Antibody Fv variants against ribosomal protein uL22

A methionine on a helix anchors this site on the large ribosomal subunit protein uL22 of Ehrlichia ruminantium. Valines and aromatic rings lie close to it, and lysines and an aspartate add charge nearby.

Target sequence: MSKVLVEAKGMGLRSTPYKLNLVADLIRGKPVSVAVMYLKFCKKKSARYISKVLKSAIANAQANYSVDVDNLYIKEVLVGKSFSLRRIHARARGKACRVYKHYGNVIIKLFERV

Starting antibody Fv: VH: QVQLQESGPGLVKPSETLSLTCTVSGFSIRNYPWHWVRQAPGKGLEWLGVIISPRGPRYNTPFTSRLTISVDTSKNQFSLKLSSVTAADTAVYYCARTNLFYFDHWGQGTLVTVSS VL: EIVLTQSPDFQSVTPKEKVTITCRASQSIDDNLHWYQQKPDQSPKLLIKHASTLASGIPSRFSGSGSGTDFTLTINSLEAEDAATYYCQQDEGLPFTFGQGTKLEIK

None of these antibodies has been made or assayed, so all structures and effects on binding are predictions. Residues are numbered sequentially along each chain, not by an antibody scheme. Each trial mutates the best design so far, called the reference, and is compared with it.

At the start, heavy-chain Pro33, Val50 and Ile52 and light-chain Phe96 gather around the target's methionine, Met37. Heavy-chain Leu100 lies against target Val32, Ile58 and Val69, while heavy-chain Arg97 forms a salt bridge with target Asp70. Acidic light-chain residues pair with target Lys40, Arg48, Lys52 and Lys55.

Trial 1. Leucine in place of heavy-chain Phe101, in CDR-H3, is predicted to be very helpful. The phenylalanine rests against target Val36 and Lys55, whereas the leucine keeps Val36 and reaches Met37 and Lys40. Heavy-chain Asn99 gains hydrogen bonds to target Ser33 and Asp70, and target Lys40 trades a salt bridge with light-chain Asp91 for a backbone hydrogen bond with light-chain Glu92. The smaller, branched side chain probably fits the helix better than a flat ring does. This variant becomes the reference.

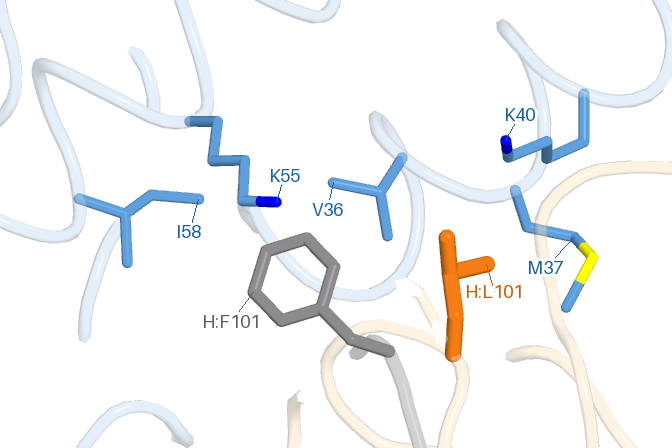
Leucine in place of heavy-chain Phe101, with the old side chain gray, the new one orange, and target Val36, Met37, Lys40, Lys55 and Ile58 blue. Dashes in these pictures mark polar contacts in a single prediction; the text counts only contacts that most of the models share.

Trial 2. Phenylalanine in place of heavy-chain Tyr32 and lysine in place of heavy-chain Arg58 are predicted to be harmless, with no real gain. In CDR-H1, the ring keeps target Pro31 and Ser33 but loses Val34, which heavy-chain Ile52 picks up. In CDR-H2, lysine meets target Phe41 as arginine does. Neither the hydroxyl nor the guanidinium group seems essential, and the reference stays.

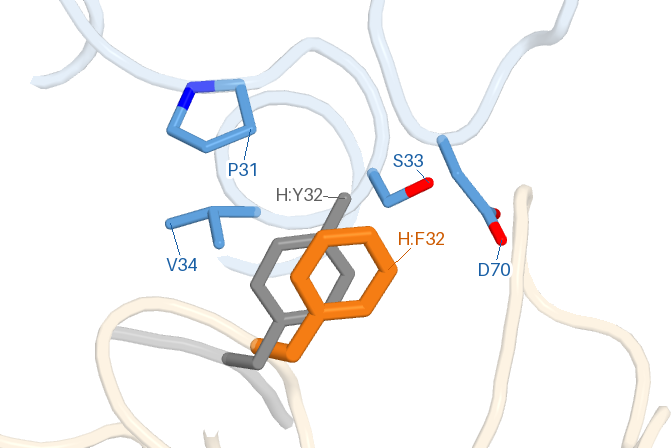
Phenylalanine in place of heavy-chain Tyr32, beside target Pro31, Ser33, Val34 and Asp70.

Trial 3. With asparagine in place of heavy-chain Tyr32 and histidine in place of heavy-chain Arg55, the predicted effect is neutral. The asparagine gives up target Pro31 and only grazes Ser33 and Val34. The histidine, in CDR-H2, loses target Phe41 but stays against Tyr38 and adds a hydrogen bond to it. Gains and losses may cancel, and neither mutation is kept.

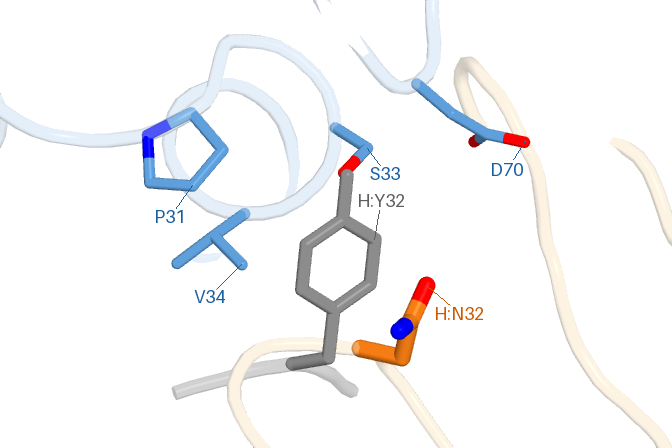
Asparagine in place of heavy-chain Tyr32, with target Pro31, Ser33, Val34 and Asp70.

Trial 4. Valine in place of heavy-chain Ile52, combined with lysine in place of heavy-chain Leu101, is predicted to be very harmful. The valine retains target Met37 and Tyr38 and exchanges Phe41 for Val34. The lysine abandons the leucine's contacts with target Val36, Met37 and Lys40 and brings a positive charge near target Lys55. Lost packing and repulsion make the lysine the likelier cause, though the pair does not isolate it.

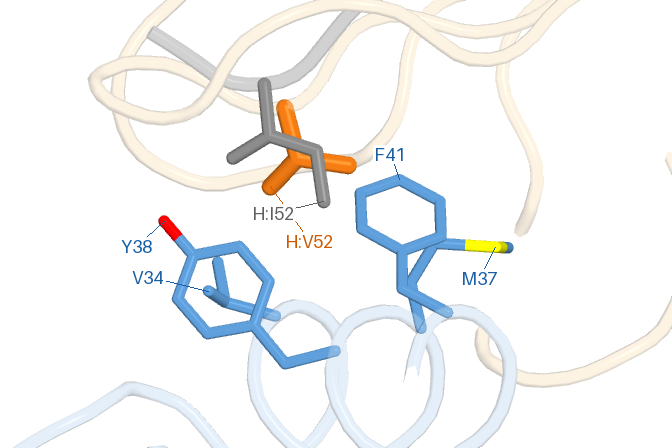
Valine in place of heavy-chain Ile52, among target Val34, Met37, Tyr38 and Phe41.

Trial 5. Phenylalanine in place of heavy-chain Thr98, in CDR-H3, is predicted to be strongly harmful. The threonine hardly reaches target Met37. The ring presses against it, but heavy-chain Leu101 loses that same methionine, and heavy-chain Tyr32 leaves target Pro31 and Val34 while forming hydrogen bonds to Ser33 and Asp70. The added bulk appears to win its contact by unsettling its neighbours.

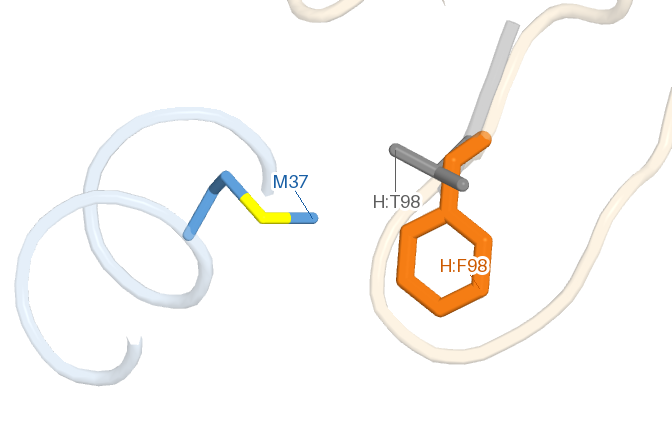
Phenylalanine in place of heavy-chain Thr98, next to target Met37.

Trial 6. The prediction for phenylalanine in place of heavy-chain Tyr32 and serine in place of light-chain Asp31 is that they are harmless, leaving the design about level. The ring again holds target Pro31 and Ser33 without Val34. In CDR-L1, the salt bridge to target Lys55 disappears and the serine finds no lasting partner. That bridge seems to contribute little, as is common for ion pairs open to water. The reference is unchanged.

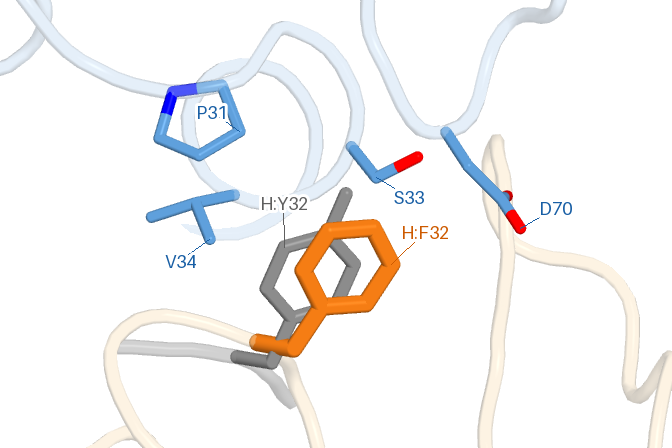
Phenylalanine in place of heavy-chain Tyr32, near target Pro31, Ser33, Val34 and Asp70.

Trial 7. In CDR-H1, methionine in place of heavy-chain Asn31 and glutamate in place of heavy-chain Pro33 are predicted to be harmful. The methionine lies against target Pro31, where the asparagine only brushes target Val34. The glutamate keeps the proline's contact with target Met37 but not Val34, and heavy-chain Arg97 loses its salt bridge to target Asp70. Either a charge beside the nonpolar methionine of the target or the broken bridge could account for the decline.

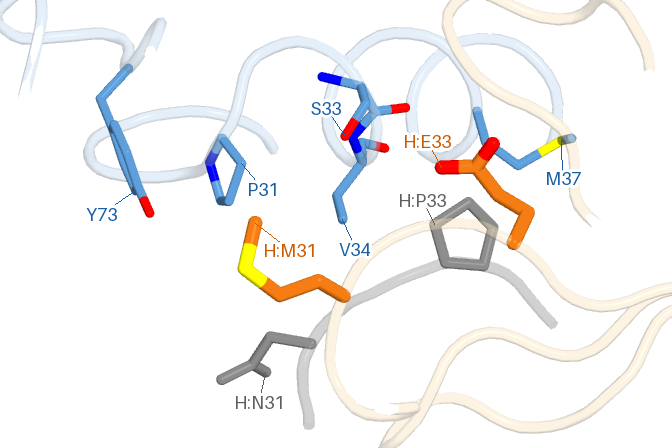
Methionine in place of heavy-chain Asn31 and glutamate in place of heavy-chain Pro33, with target Pro31, Ser33, Val34 and Met37.

Trial 8. Putting isoleucine in place of heavy-chain Leu100 and phenylalanine in place of heavy-chain Leu101 is predicted to be harmful. The isoleucine keeps target Val32 and Val69 and swaps Ile58 for Ser33 and Val36. The phenylalanine turns to target Lys55 and Ile58, leaving Val36, Met37 and Lys40, and heavy-chain Asn99 loses its hydrogen bonds. This largely reverses trial 1, which points to the ring, while the isoleucine's own effect is unknown.

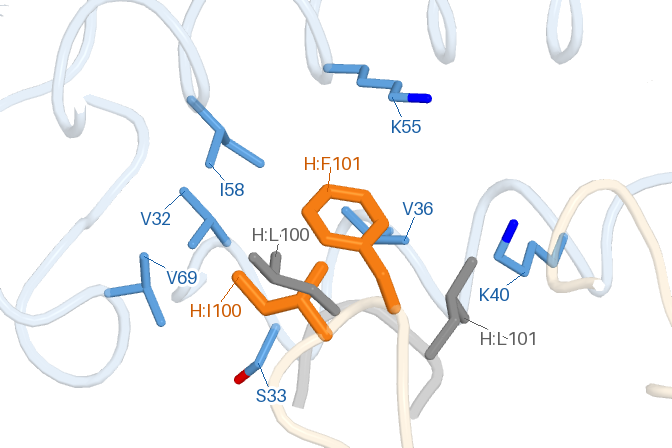
Isoleucine in place of heavy-chain Leu100 and phenylalanine in place of heavy-chain Leu101, with target Val32, Val36, Lys40, Lys55, Ile58 and Val69.

Trial 9. Serine in place of heavy-chain Pro33 and tyrosine in place of heavy-chain Asn99 are together predicted to be neutral. The serine retains target Met37 and loses Val34. The tyrosine exchanges hydrogen bonds to target Ser33 and Asp70 for packing against Val69. Heavy-chain Tyr32 loses its packing, while heavy-chain Asn31 gains a backbone hydrogen bond to target Ser33. This region seems to allow alternative arrangements, and the reference stands.

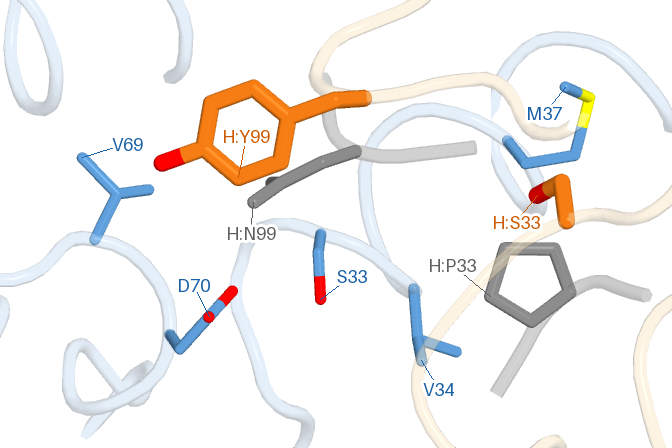
Serine in place of heavy-chain Pro33 and tyrosine in place of heavy-chain Asn99, with target Ser33, Val34, Met37, Val69 and Asp70.

Trial 10. Phenylalanine in place of heavy-chain Tyr32, with alanine in place of heavy-chain Ile52, is predicted to be helpful. The ring keeps target Ser33 and shifts from Pro31 and Val34 to Asp70. The alanine gives up target Met37 and Phe41 but stays against Tyr38, and both it and heavy-chain Ser53 form backbone hydrogen bonds with that tyrosine. Since the phenylalanine brings no gain in trials 2 and 6, the alanine is the likelier contributor, perhaps by letting the CDR-H2 backbone approach the helix. Both mutations enter the reference.

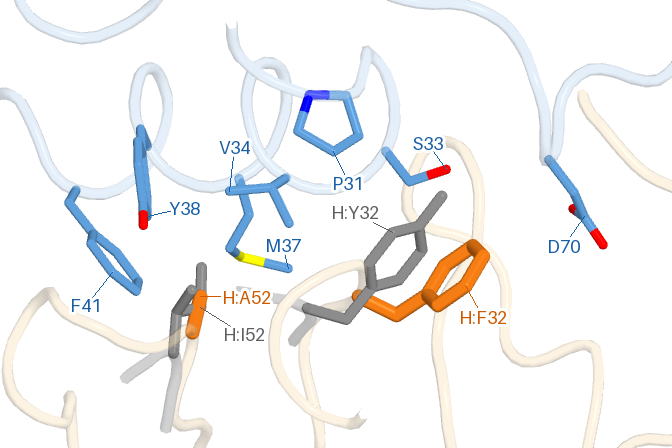
Phenylalanine in place of heavy-chain Tyr32 and alanine in place of heavy-chain Ile52, with target Pro31, Ser33, Met37, Tyr38, Phe41 and Asp70.

Trial 11. For tryptophan in place of heavy-chain Phe32 and threonine in place of heavy-chain Asn99, the predicted effect is helpful. The larger ring spans target Pro31 as well as Ser33 and Asp70. The threonine drops the asparagine's hydrogen bonds and leans on target Val69, while heavy-chain Leu100 gains contact with target Val32 and a backbone hydrogen bond to Ser33. Wider aromatic coverage and a better-seated CDR-H3 may both matter. The pair is carried forward as the reference.

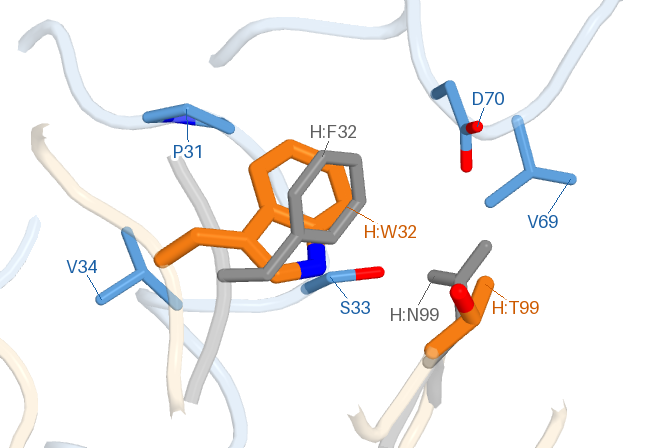
Tryptophan in place of heavy-chain Phe32 and threonine in place of heavy-chain Asn99, with target Pro31, Ser33, Val69 and Asp70.

Trial 12. Valine in place of heavy-chain Thr99 is predicted to be harmless but no improvement. The two side chains have nearly the same shape and both meet target Val69, which suggests that the hydroxyl is dispensable. The reference keeps threonine.

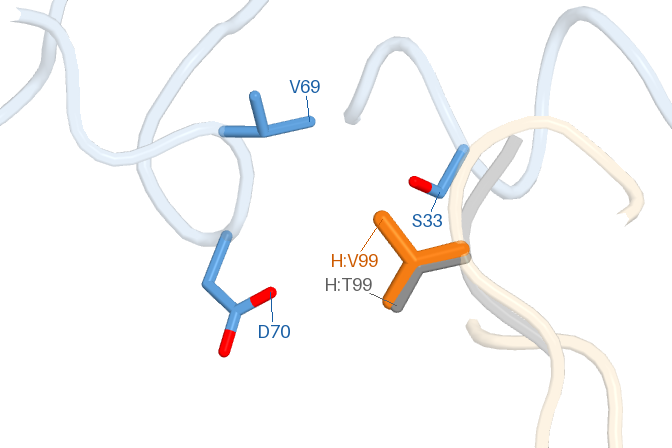
Valine in place of heavy-chain Thr99, beside target Ser33, Val69 and Asp70.

Trial 13. Lysine in place of heavy-chain Trp32 and leucine in place of heavy-chain Pro33 are predicted to be very harmful. Where tryptophan covers target Pro31, Ser33 and Asp70, lysine merely skims Val34 and Asp70 and forms no salt bridge. The leucine holds target Met37 but loses the proline's contacts with Ser33 and Val34. Heavy-chain Leu100 also loses what it gains in trial 11, so the CDR-H1 pair may help to support CDR-H3.

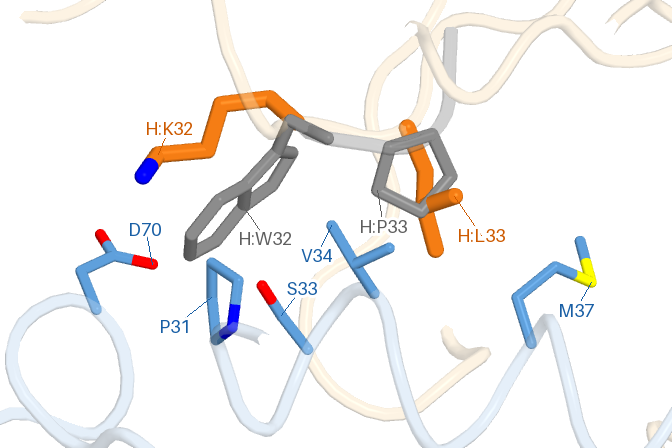
Lysine in place of heavy-chain Trp32 and leucine in place of heavy-chain Pro33, with target Pro31, Ser33, Val34, Met37 and Asp70.

Trial 14. Combining valine in place of heavy-chain Thr98 with tyrosine in place of light-chain Asp91 is predicted to be severely harmful. Valine, like threonine, makes only glancing contact with target Ser33 and Met37. In CDR-L3, the tyrosine loses the backbone hydrogen bond to target Lys40 and scarcely reaches it. Heavy-chain Pro33 also slips off target Ser33 and Val34. The tyrosine may be too bulky, or the threonine hydroxyl may shape its loop, but the contacts do not settle which.

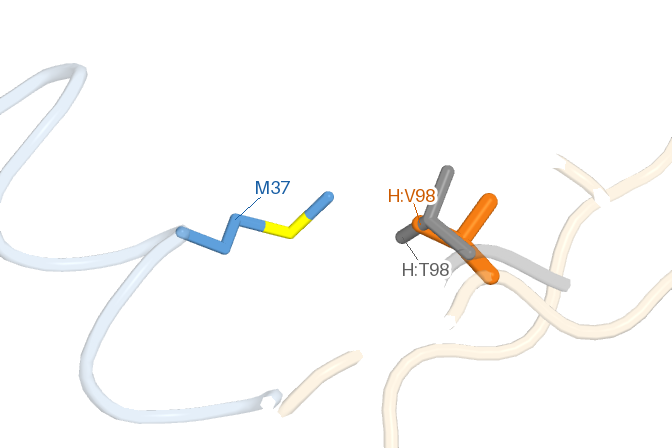
Valine in place of heavy-chain Thr98, near target Met37.

Trial 15. With tyrosine in place of heavy-chain Arg97 and isoleucine in place of heavy-chain Thr98, the change is predicted to be very harmful. The tyrosine replaces the salt bridge to target Asp70 with a hydrogen bond and packing, and heavy-chain Phe27 and Trp32 both lose that aspartate. The isoleucine makes firmer contact with target Met37, as phenylalanine does in trial 5. Lost charge pairing and crowding are both plausible causes, and neither mutation is kept.

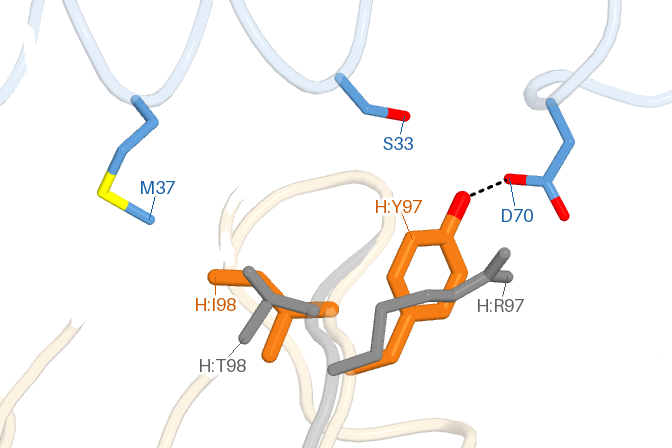
Tyrosine in place of heavy-chain Arg97 and isoleucine in place of heavy-chain Thr98, with target Ser33, Met37 and Asp70.

The best design overall is the reference from trial 11. It differs from the start by heavy-chain Trp32, Ala52, Thr99 and Leu101. It is predicted to be far better than the start, and its interface is modelled with confidence.

Final sequence: VH: QVQLQESGPGLVKPSETLSLTCTVSGFSIRNWPWHWVRQAPGKGLEWLGVIASPRGPRYNTPFTSRLTISVDTSKNQFSLKLSSVTAADTAVYYCARTTLLYFDHWGQGTLVTVSS VL: EIVLTQSPDFQSVTPKEKVTITCRASQSIDDNLHWYQQKPDQSPKLLIKHASTLASGIPSRFSGSGSGTDFTLTINSLEAEDAATYYCQQDEGLPFTFGQGTKLEIK

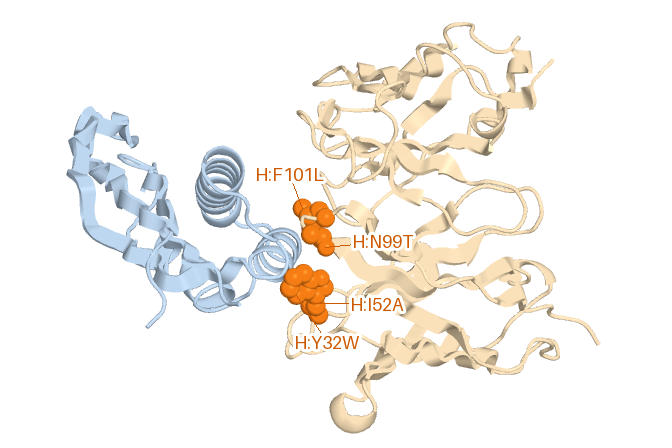
The whole final complex, with the target pale blue, the antibody pale orange and the side chains that differ from the start as orange spheres.

The predictions favor close, mostly nonpolar packing along the helix that carries target Met37. In CDR-H3, they prefer leucine at heavy-chain position 101, against target Val36, Met37 and Lys40, with heavy-chain Leu100 retained beside it. Threonine or valine at heavy-chain position 99 suits target Val69. In the other loops, the best combination has tryptophan at heavy-chain position 32, across target Pro31, Ser33 and Asp70, and a small alanine at heavy-chain position 52, where backbone hydrogen bonds engage target Tyr38.

The predictions also favor keeping heavy-chain Arg97 opposite target Asp70 and light-chain Asp91 beside target Lys40, though that evidence comes from paired mutations. Heavy-chain Thr98 is best left alone despite its faint contacts, since every variant that replaces it fares far worse. Heavy-chain positions 55 and 58 and light-chain position 31 appear more forgiving. The disfavored designs include those with phenylalanine or lysine at heavy-chain position 101, extra bulk at heavy-chain position 98, or a charged side chain at heavy-chain position 32 or 33.